Designing a minibinder for ribosomal protein eL18

The target is large ribosomal subunit protein eL18 from Nitrososphaerota.

Target sequence: MPRNRPSQLRLRLVRKIRPYAKESRFWRRITEELRRSIRSKREVNVYKISRLTKAGDVVFVPGKVLGTGFISHPVTVGAFSFSKQAYNKITRAGGEALLLEEFMQRYPKGSNVRIIG

Starting binder: MSEEEREAAEKKTMIYAYLFSMLAMLLYVEQMDEAARKMGNKKFQKKLAKLKQEHDKLSNALPKDPKETSRKKEKKLRKMYEGLEEEFEAMQ

This is the structural model for those sequences.
Amino acid sequence: MPRNRPSQLRLRLVRKIRPYAKESRFWRRITEELRRSIRSKREVNVYKISRLTKAGDVVFVPGKVLGTGFISHPVTVGAFSFSKQAYNKITRAGGEALLLEEFMQRYPKGSNVRIIG
Amino acid sequence: MSEEEREAAEKKTMIYAYLFSMLAMLLYVEQMDEAARKMGNKKFQKKLAKLKQEHDKLSNALPKDPKETSRKKEKKLRKMYEGLEEEFEAMQ
């Protein structure tokens, strides 16, 4: 199989997700992001979040949030995972670090949520 | 919205979150598998194949109830994943 082709396991799972994604442009976009090549790394450090956001913003990282750099304003950040350092820095700045299940419950349509990737 | 419609919507959201969690895990497992293949580490590839098999079983058996035991099975799968992720990081 070509290395840039999605696996059959991933394709089957994406097919199961798509009917649910039809009701939200945001979650449809995230679904298609997860179809891309496994060689795309989705690692975002807190300094990038800090540079791209203002206090009170809500963002989603379709990947891992790592702790390099500083953030000093509150941001609600959803992601697939957070390093302990990233979690601590985000919460100490008055923000929130939410894993996918909690983030989706709060923002089921993803309205006004910006993707940082 | 009726109580039945609200309950159905909550169940849909739970299933959706579950499937997304499973997709995210699968993506990272496939990244580890690609790296293990490049290293020629066949033992680790076999461990990942077992994880993929268990993942496939759980992704085909969608939860019917938000409080259902599928969350217990997901937690067991996640622990298996985390153990392999730690082993993988130690190889790098």
């Amino acid at each position: 199989m070509p290395r840039n082709r999605p696996s059959q396991l991933r394709l089957r799972l994406v097919r199961k997700i798509r009917p649910y994604a039809k009701e939200s442009r945001f979650w449809r976009r995230i679904t298609e992001e997860l179809r891309r090549s496994i060689r795309s790394k989705r690692e975002v450090n807190v300094y990038k979040i800090s540079r791209l956001t203002k206090a009170g913003d809500v963002v989603f990282v379709p990947g891992k949030v790592l702790g390099t750099g500083f953030i000093s304003h509150p941001v609600t950040v959803g992601a697939f995972s957070f390093s302990k350092q990233a979690y601590n820095k985000i919460t100490r700045a008055g923000g929130e670090a939410l894993l996918l299940e909690e983030f989706m419950q709060r923002y089921p349509k993803g309205s006004n949520v910006r993707i940082i990737g | 919205m009726s109580e039945e419609e609200r309950e159905a919507a909550e169940k849909k959201t739970m299933i959706y979150a579950y499937l997304f969690s499973m997709l995210a895990m699968l993506l990272y497992v496939e990244q580890m598998d690609e790296a293990a293949r490049k290293m020629g580490n066949k033992k680790f590839q076999k461990k990942l194949a077992k994880l993929k098999q268990e993942h496939d079983k759980l992704s085909n058996a969608l939860p019917k109830d938000p409080k259902e035991t599928s969350r217990k099975k997901e937690k067991k799968l996640r622990k298996m994943y985390e153990g392999l992720e730690e082993e993988f990081e130690a190889m790098q």

Every structure and binding outcome here is a computed prediction, with no experimental measurement behind it.

1. Problem: Binder L26 rests on target L9 and R10, while binder E34 touches target I38 and forms a salt bridge with R39. Which direction does binding move with L26F+E34D? Solution: Downward, in the prediction, so the starting binder remains the current lead. F26 keeps the same partners, but D34 has no steady contact, and binder E30 loses its bonds to target S7 and R10. Aspartate may be too short, though either edit could be responsible.

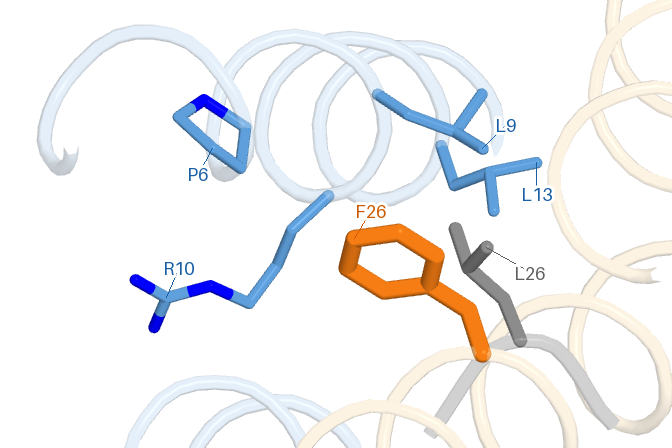
L26F beside target L9 and R10, with the old side chain gray, the new one orange and target residues blue. Throughout, dashed lines are the polar contacts of just the one model drawn; only those that persist from model to model count as bonds in the text.

2. Problem: Binder M22 grazes target L13. Binder E30 hydrogen-bonds to target S7, forms a salt bridge with R10 and touches I38. Is binding better after M22Q+E30F, or not? Solution: It is predicted to be far worse, and no reliable complex emerges. Phenylalanine cannot replace glutamate's polar bonds, a likely cause, although Q22 may contribute.

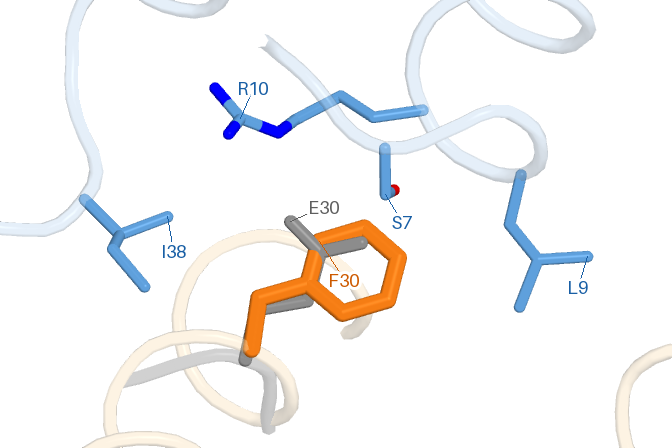
E30F with target S7, L9, R10 and I38.

3. Problem: Binder S21 lightly brushes target L100, and binder R71 forms a salt bridge with target E101. Does the binder hold the target better with S21A+R71W? Solution: No, predicted binding is worse. A21 stays marginal, W71 lies against E101 without pairing charges, and binder K52 and D56 stop touching target L9. Losing the salt bridge plausibly accounts for some of the decline.

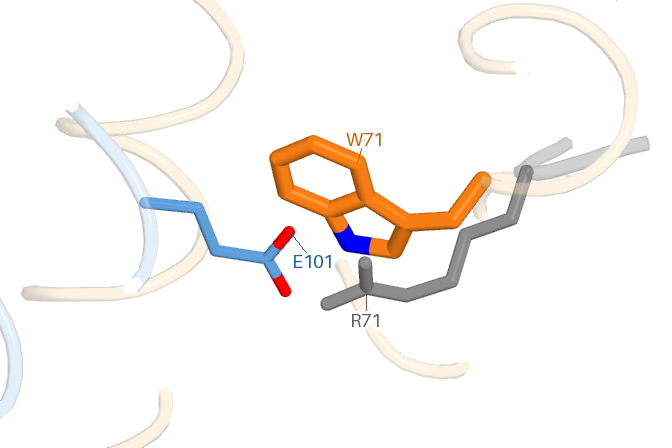
R71W next to target E101.

4. Problem: Binder R71 pairs with target E101 in the current lead. Is there any binding benefit from R71K alone? Solution: None; it is a large predicted liability, leaving the binder's placement uncertain. Since lysine is also positive, charge alone seems insufficient. Arginine's reach and broad hydrogen-bonding group may matter, though that does not explain why the tryptophan variant suffers less.

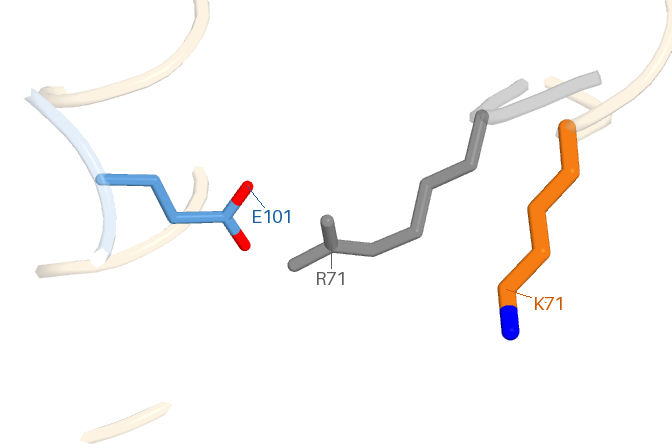
R71K next to target E101.

5. Problem: Binder L19 lies against target K16, I17 and Y20, and binder L23 nestles among target R10, L13, V14, I17 and L34. What does L19W+L23D do to the strength of the complex? Solution: It greatly weakens the modelled complex, which has no dependable arrangement. Burying aspartate among mostly nonpolar side chains is probably costly, and tryptophan may add crowding.

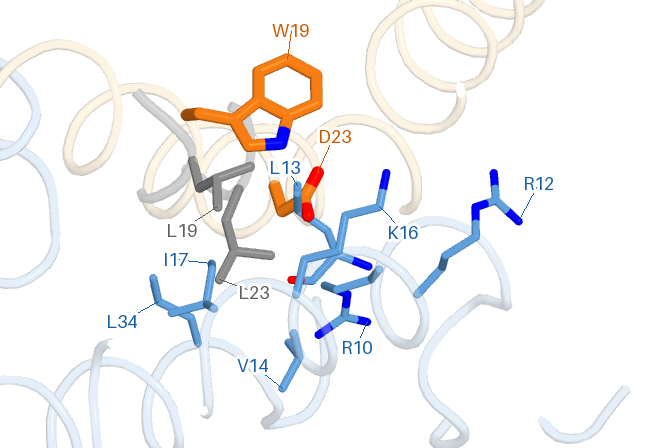
L19W+L23D among target L13, V14, K16, I17 and L34.

6. Problem: Binder K12 only skims target Y20 and E23, as binder M22 does target L13. Which direction does affinity move with K12A+M22V? Solution: Predicted affinity falls steeply, and the binder cannot be placed with confidence. Such faint original contacts do not explain the loss.

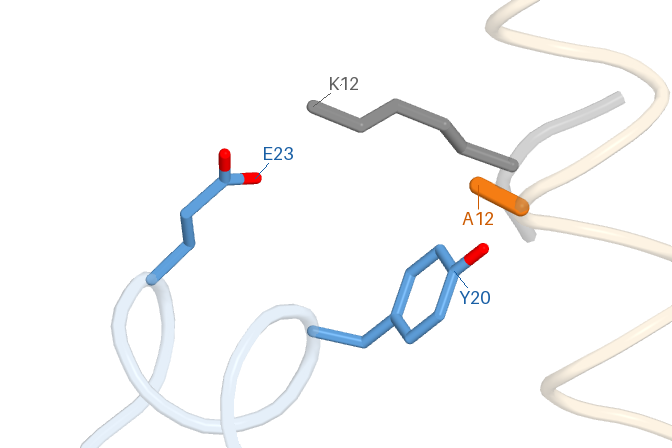
K12A near target Y20 and E23.

7. Problem: Binder L23 occupies the patch around target I17 and L34, and binder A24 meets target F80. Which way does binding move with L23P+A24E? Solution: Sharply downward, by prediction, with no trustworthy bound structure. Proline probably disrupts the binder's first helix, while glutamate brings bulk and charge to a nonpolar contact. Either might suffice.

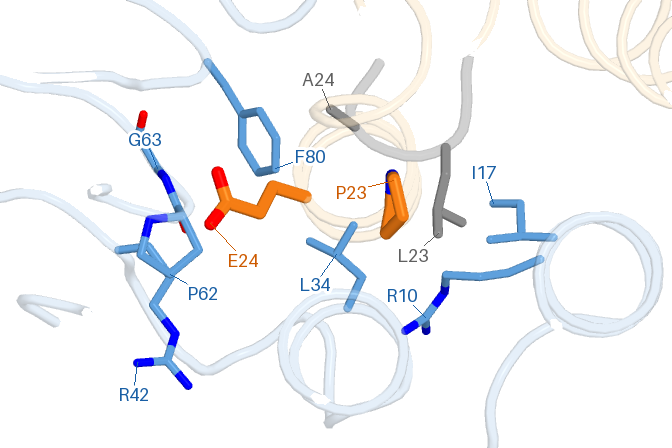
L23P+A24E with target I17, L34, R42 and F80.

8. Problem: Binder K12 grazes target Y20 and E23, while binder Y16 contacts target I17, Y20, A21, W27 and M104. Is binding better after K12R+Y16L, or not? Solution: Better, the prediction says, and this variant becomes the current lead. Binder R12 now leans on target Y20, L16 keeps all of tyrosine's partners except I17, and binder A17 reaches target M104. The smaller leucine may let the helix settle while arginine covers the aromatic ring, but their contributions cannot be separated.

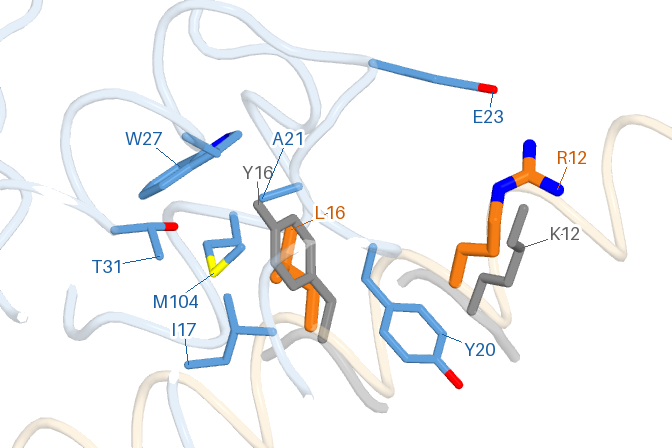
K12R+Y16L with target Y20, A21, W27 and M104.

9. Problem: Binder E30 still hydrogen-bonds to target S7 and pairs with R10. Does the binder bind better with E30Q? Solution: No, computed binding is far worse, with no convincing placement. Glutamine keeps roughly the same size and can hydrogen-bond, so the negative charge facing target R10 appears to be what matters.

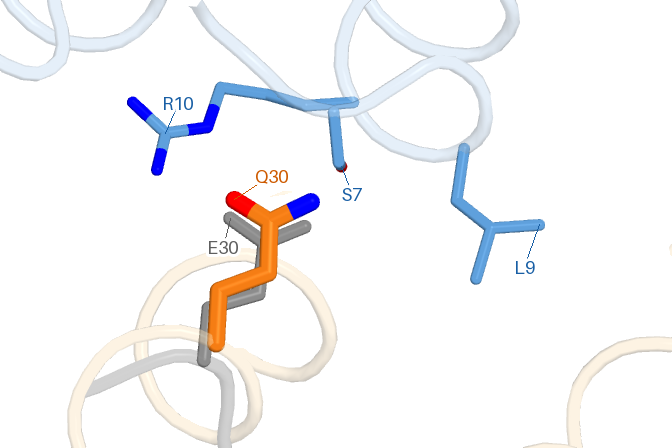
E30Q beside target S7, L9 and R10.

10. Problem: Binder L23 touches target L13, V14, I17 and L34, and binder E30 holds target S7 and R10. Is there any binding benefit from L23Y+E30H? Solution: None; the pair is a severe predicted liability. The binder sits differently, with Y23 against target R18 and A21 and H30 lacking a steady partner. An oversized ring, the missing charge or both may displace it.

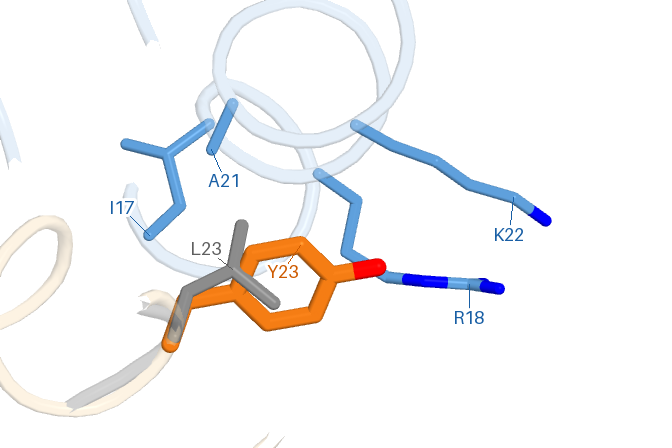
L23Y with target I17, R18, A21 and K22.

11. Problem: Binder L16 contacts target Y20, A21, W27 and M104, and K52, on the binder's second helix, touches target L9. What does L16W+K52W do to the strength of the complex? Solution: It is predicted to weaken it. W16 keeps the same partners, and W52 adds target P6 and a hydrogen bond to the N4 backbone. However, binder L19 loses target K16, and binder E30 loses its hydrogen bond to target S7. The bulky rings may shift their neighbors out of useful positions.

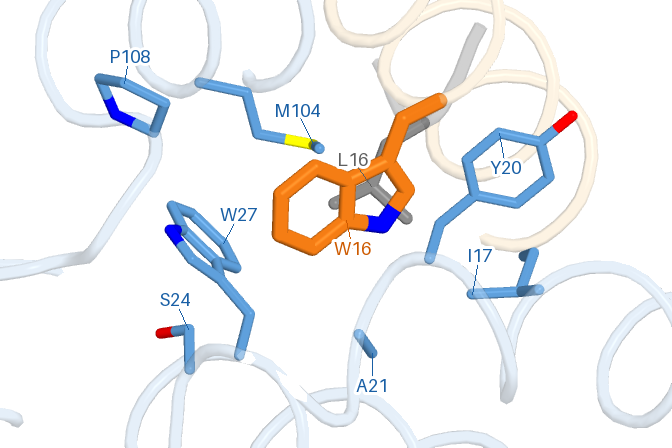
L16W among target Y20, A21, W27 and M104.

12. Problem: Binder L23 sits against target L13, V14, I17 and L34, and binder L26 against target L9 and R10. Which direction does affinity move with L23V+L26M? Solution: Downward, as modelled. V23 gains target R10 but loses V14, M26 keeps its partners, and binder K52 leaves target L9. Valine may fill the patch less well, though methionine could share the blame.

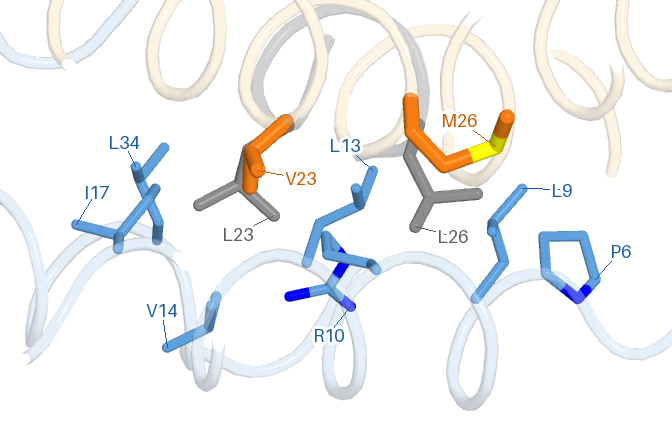
L23V+L26M with target L9, R10, L13, V14 and L34.

13. Problem: Binder F20 sits in a hydrophobic pocket of target I17, W27, I30, T31, L34, L100 and M104. Which direction does binding move with F20I? Solution: Upward, in the prediction, and the edit joins the current lead. I20 touches target I17, W27, F80 and L100, while binder T13 gains target M104 and binder A24 gains target L34. Although isoleucine gives up contacts of its own, its smaller size may seat the surrounding helix better.

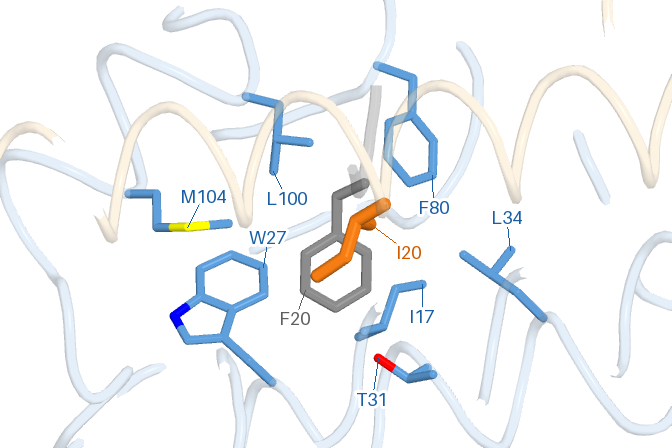
F20I among target I17, W27, F80 and L100.

14. Problem: Binder Y28 lies against target R42 and F80, while binder D56 touches target L9 and forms a salt bridge with target R12. Is binding better after Y28I+D56E, or not? Solution: Not better; predicted binding is about unchanged, so neither edit is kept. I28 has no steady contact, and E56 preserves both interactions. Tyrosine may be dispensable and either acid adequate, unless opposing effects cancel.

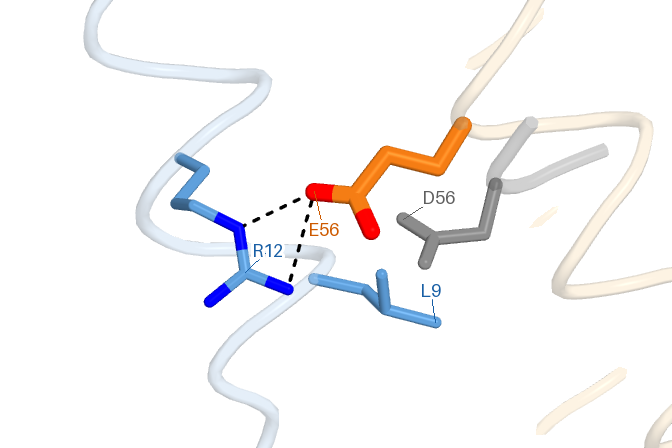
D56E beside target L9 and R12.

15. Problem: Binder I20 is surrounded by target I17, W27, F80 and L100. Does the binder grip the target better with I20R? Solution: No, it is expected to bind far worse, and no credible bound arrangement appears. This nonpolar pocket probably cannot accommodate a long, charged side chain that would have to shed its water.

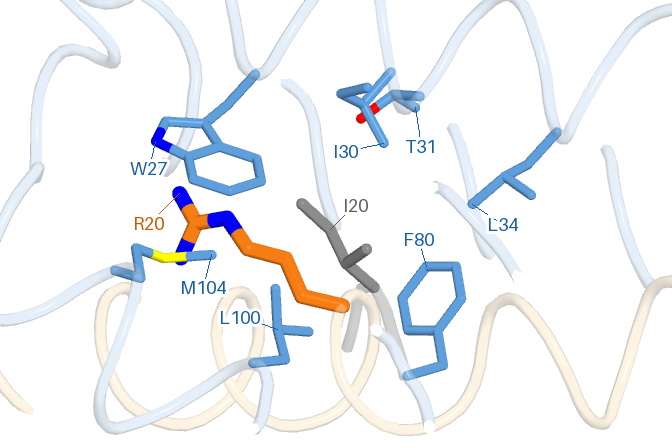
I20R with target W27, L34, F80 and L100.

16. Problem: Binder L23 now contacts target R10, L13, V14, I17, T31 and L34, and binder L26 meets target L9 and R10. Is there any binding benefit from L23I+L26M? Solution: None; the predicted penalty is large. Yet I23 loses only T31 and M26 keeps both partners, so contacts scarcely explain the drop. Position 23 may dislike the branching near the backbone shared by isoleucine and valine, but both variants also carry L26M.

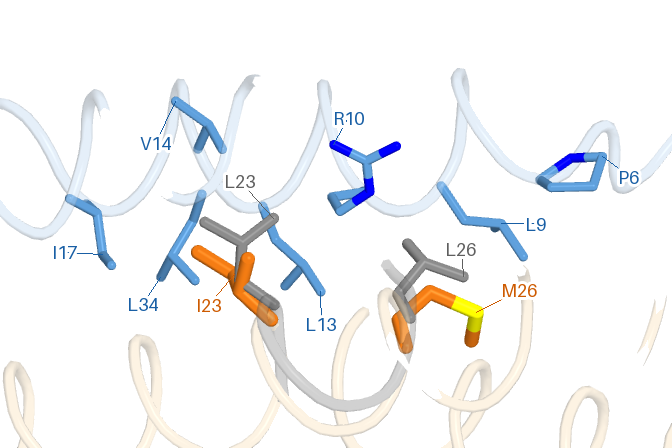
L23I+L26M with target L9, R10, V14, I17 and L34.

17. Problem: Binder L23 has those same target partners, including L13, V14 and L34. What does L23M do to the strength of the complex? Solution: Nothing notable is predicted, and the current lead keeps leucine. M23 touches target I17, T31 and R35. Flexible, unbranched and nonpolar, methionine seems to find a different but comparable fit.

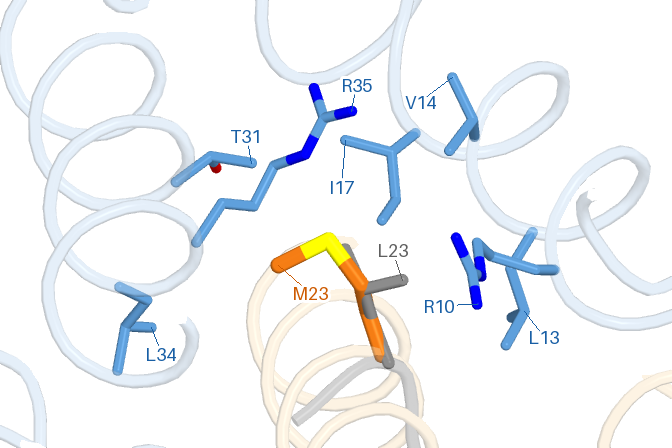
L23M among target L13, I17, T31, L34 and R35.

18. Problem: Binder N60, on the second helix, just brushes target R12, and binder P66, in a loop, has no steady target contact. Which direction does affinity move with N60Q+P66S? Solution: Predicted affinity rises, and both edits are kept. Q60 only grazes target K16, and S66 has no lasting partner. Elsewhere, binder M14 and Y18 gain contact with target E101, Y18 also by a hydrogen bond, while binder Q31 loses target I38. The edited residues' contacts do not explain the gain; a subtle shift of the helices might.

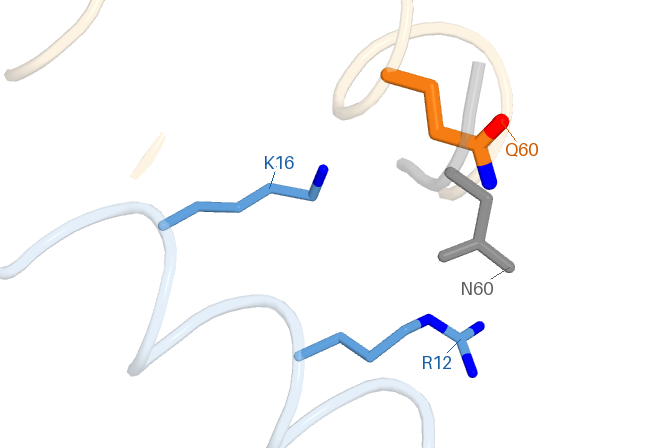
N60Q near target R12 and K16.

The best design overall carries K12R+Y16L+F20I+N60Q+P66S. Its interface is confidently modelled, and it is predicted to bind far better than the starting binder.

Final binder: MSEEEREAAEKRTMILAYLISMLAMLLYVEQMDEAARKMGNKKFQKKLAKLKQEHDKLSQALPKDSKETSRKKEKKLRKMYEGLEEEFEAMQ

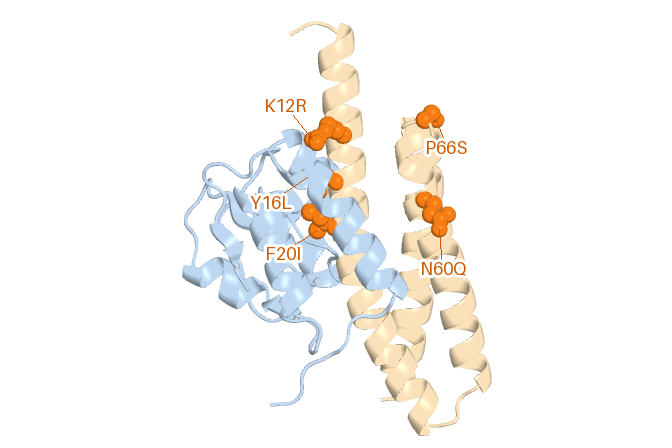
The whole final complex, with the target pale blue, the binder pale orange and side chains that differ from the start as orange spheres.

Against this target, the predictions favor a binder helix with medium-sized hydrophobic side chains along one face. Binder L16 meets target Y20, A21 and M104; binder I20 fits among target I17, W27, F80 and L100; and binder L23 covers target L13, V14, I17 and L34, with methionine an acceptable substitute. Binder L19, A24, L26 and L27 extend this surface, and binder R12 lies against target Y20 at one end.

Around that core, the predictions favor specific charge pairs: glutamate at binder position 30 for target R10, and arginine at binder position 71 for target E101. Even close substitutes fare badly at both. Either acid at binder position 56 can pair with target R12.

The predictions argue against putting charge in the pocket at binder position 20. Less certainly, because the edits come in pairs, they also disfavor charge at binder positions 23 and 24, large rings at 16, 19, 23 and 26, and proline, valine or isoleucine at 23. A side chain that fits appears to be worth more than one that simply touches more of the target.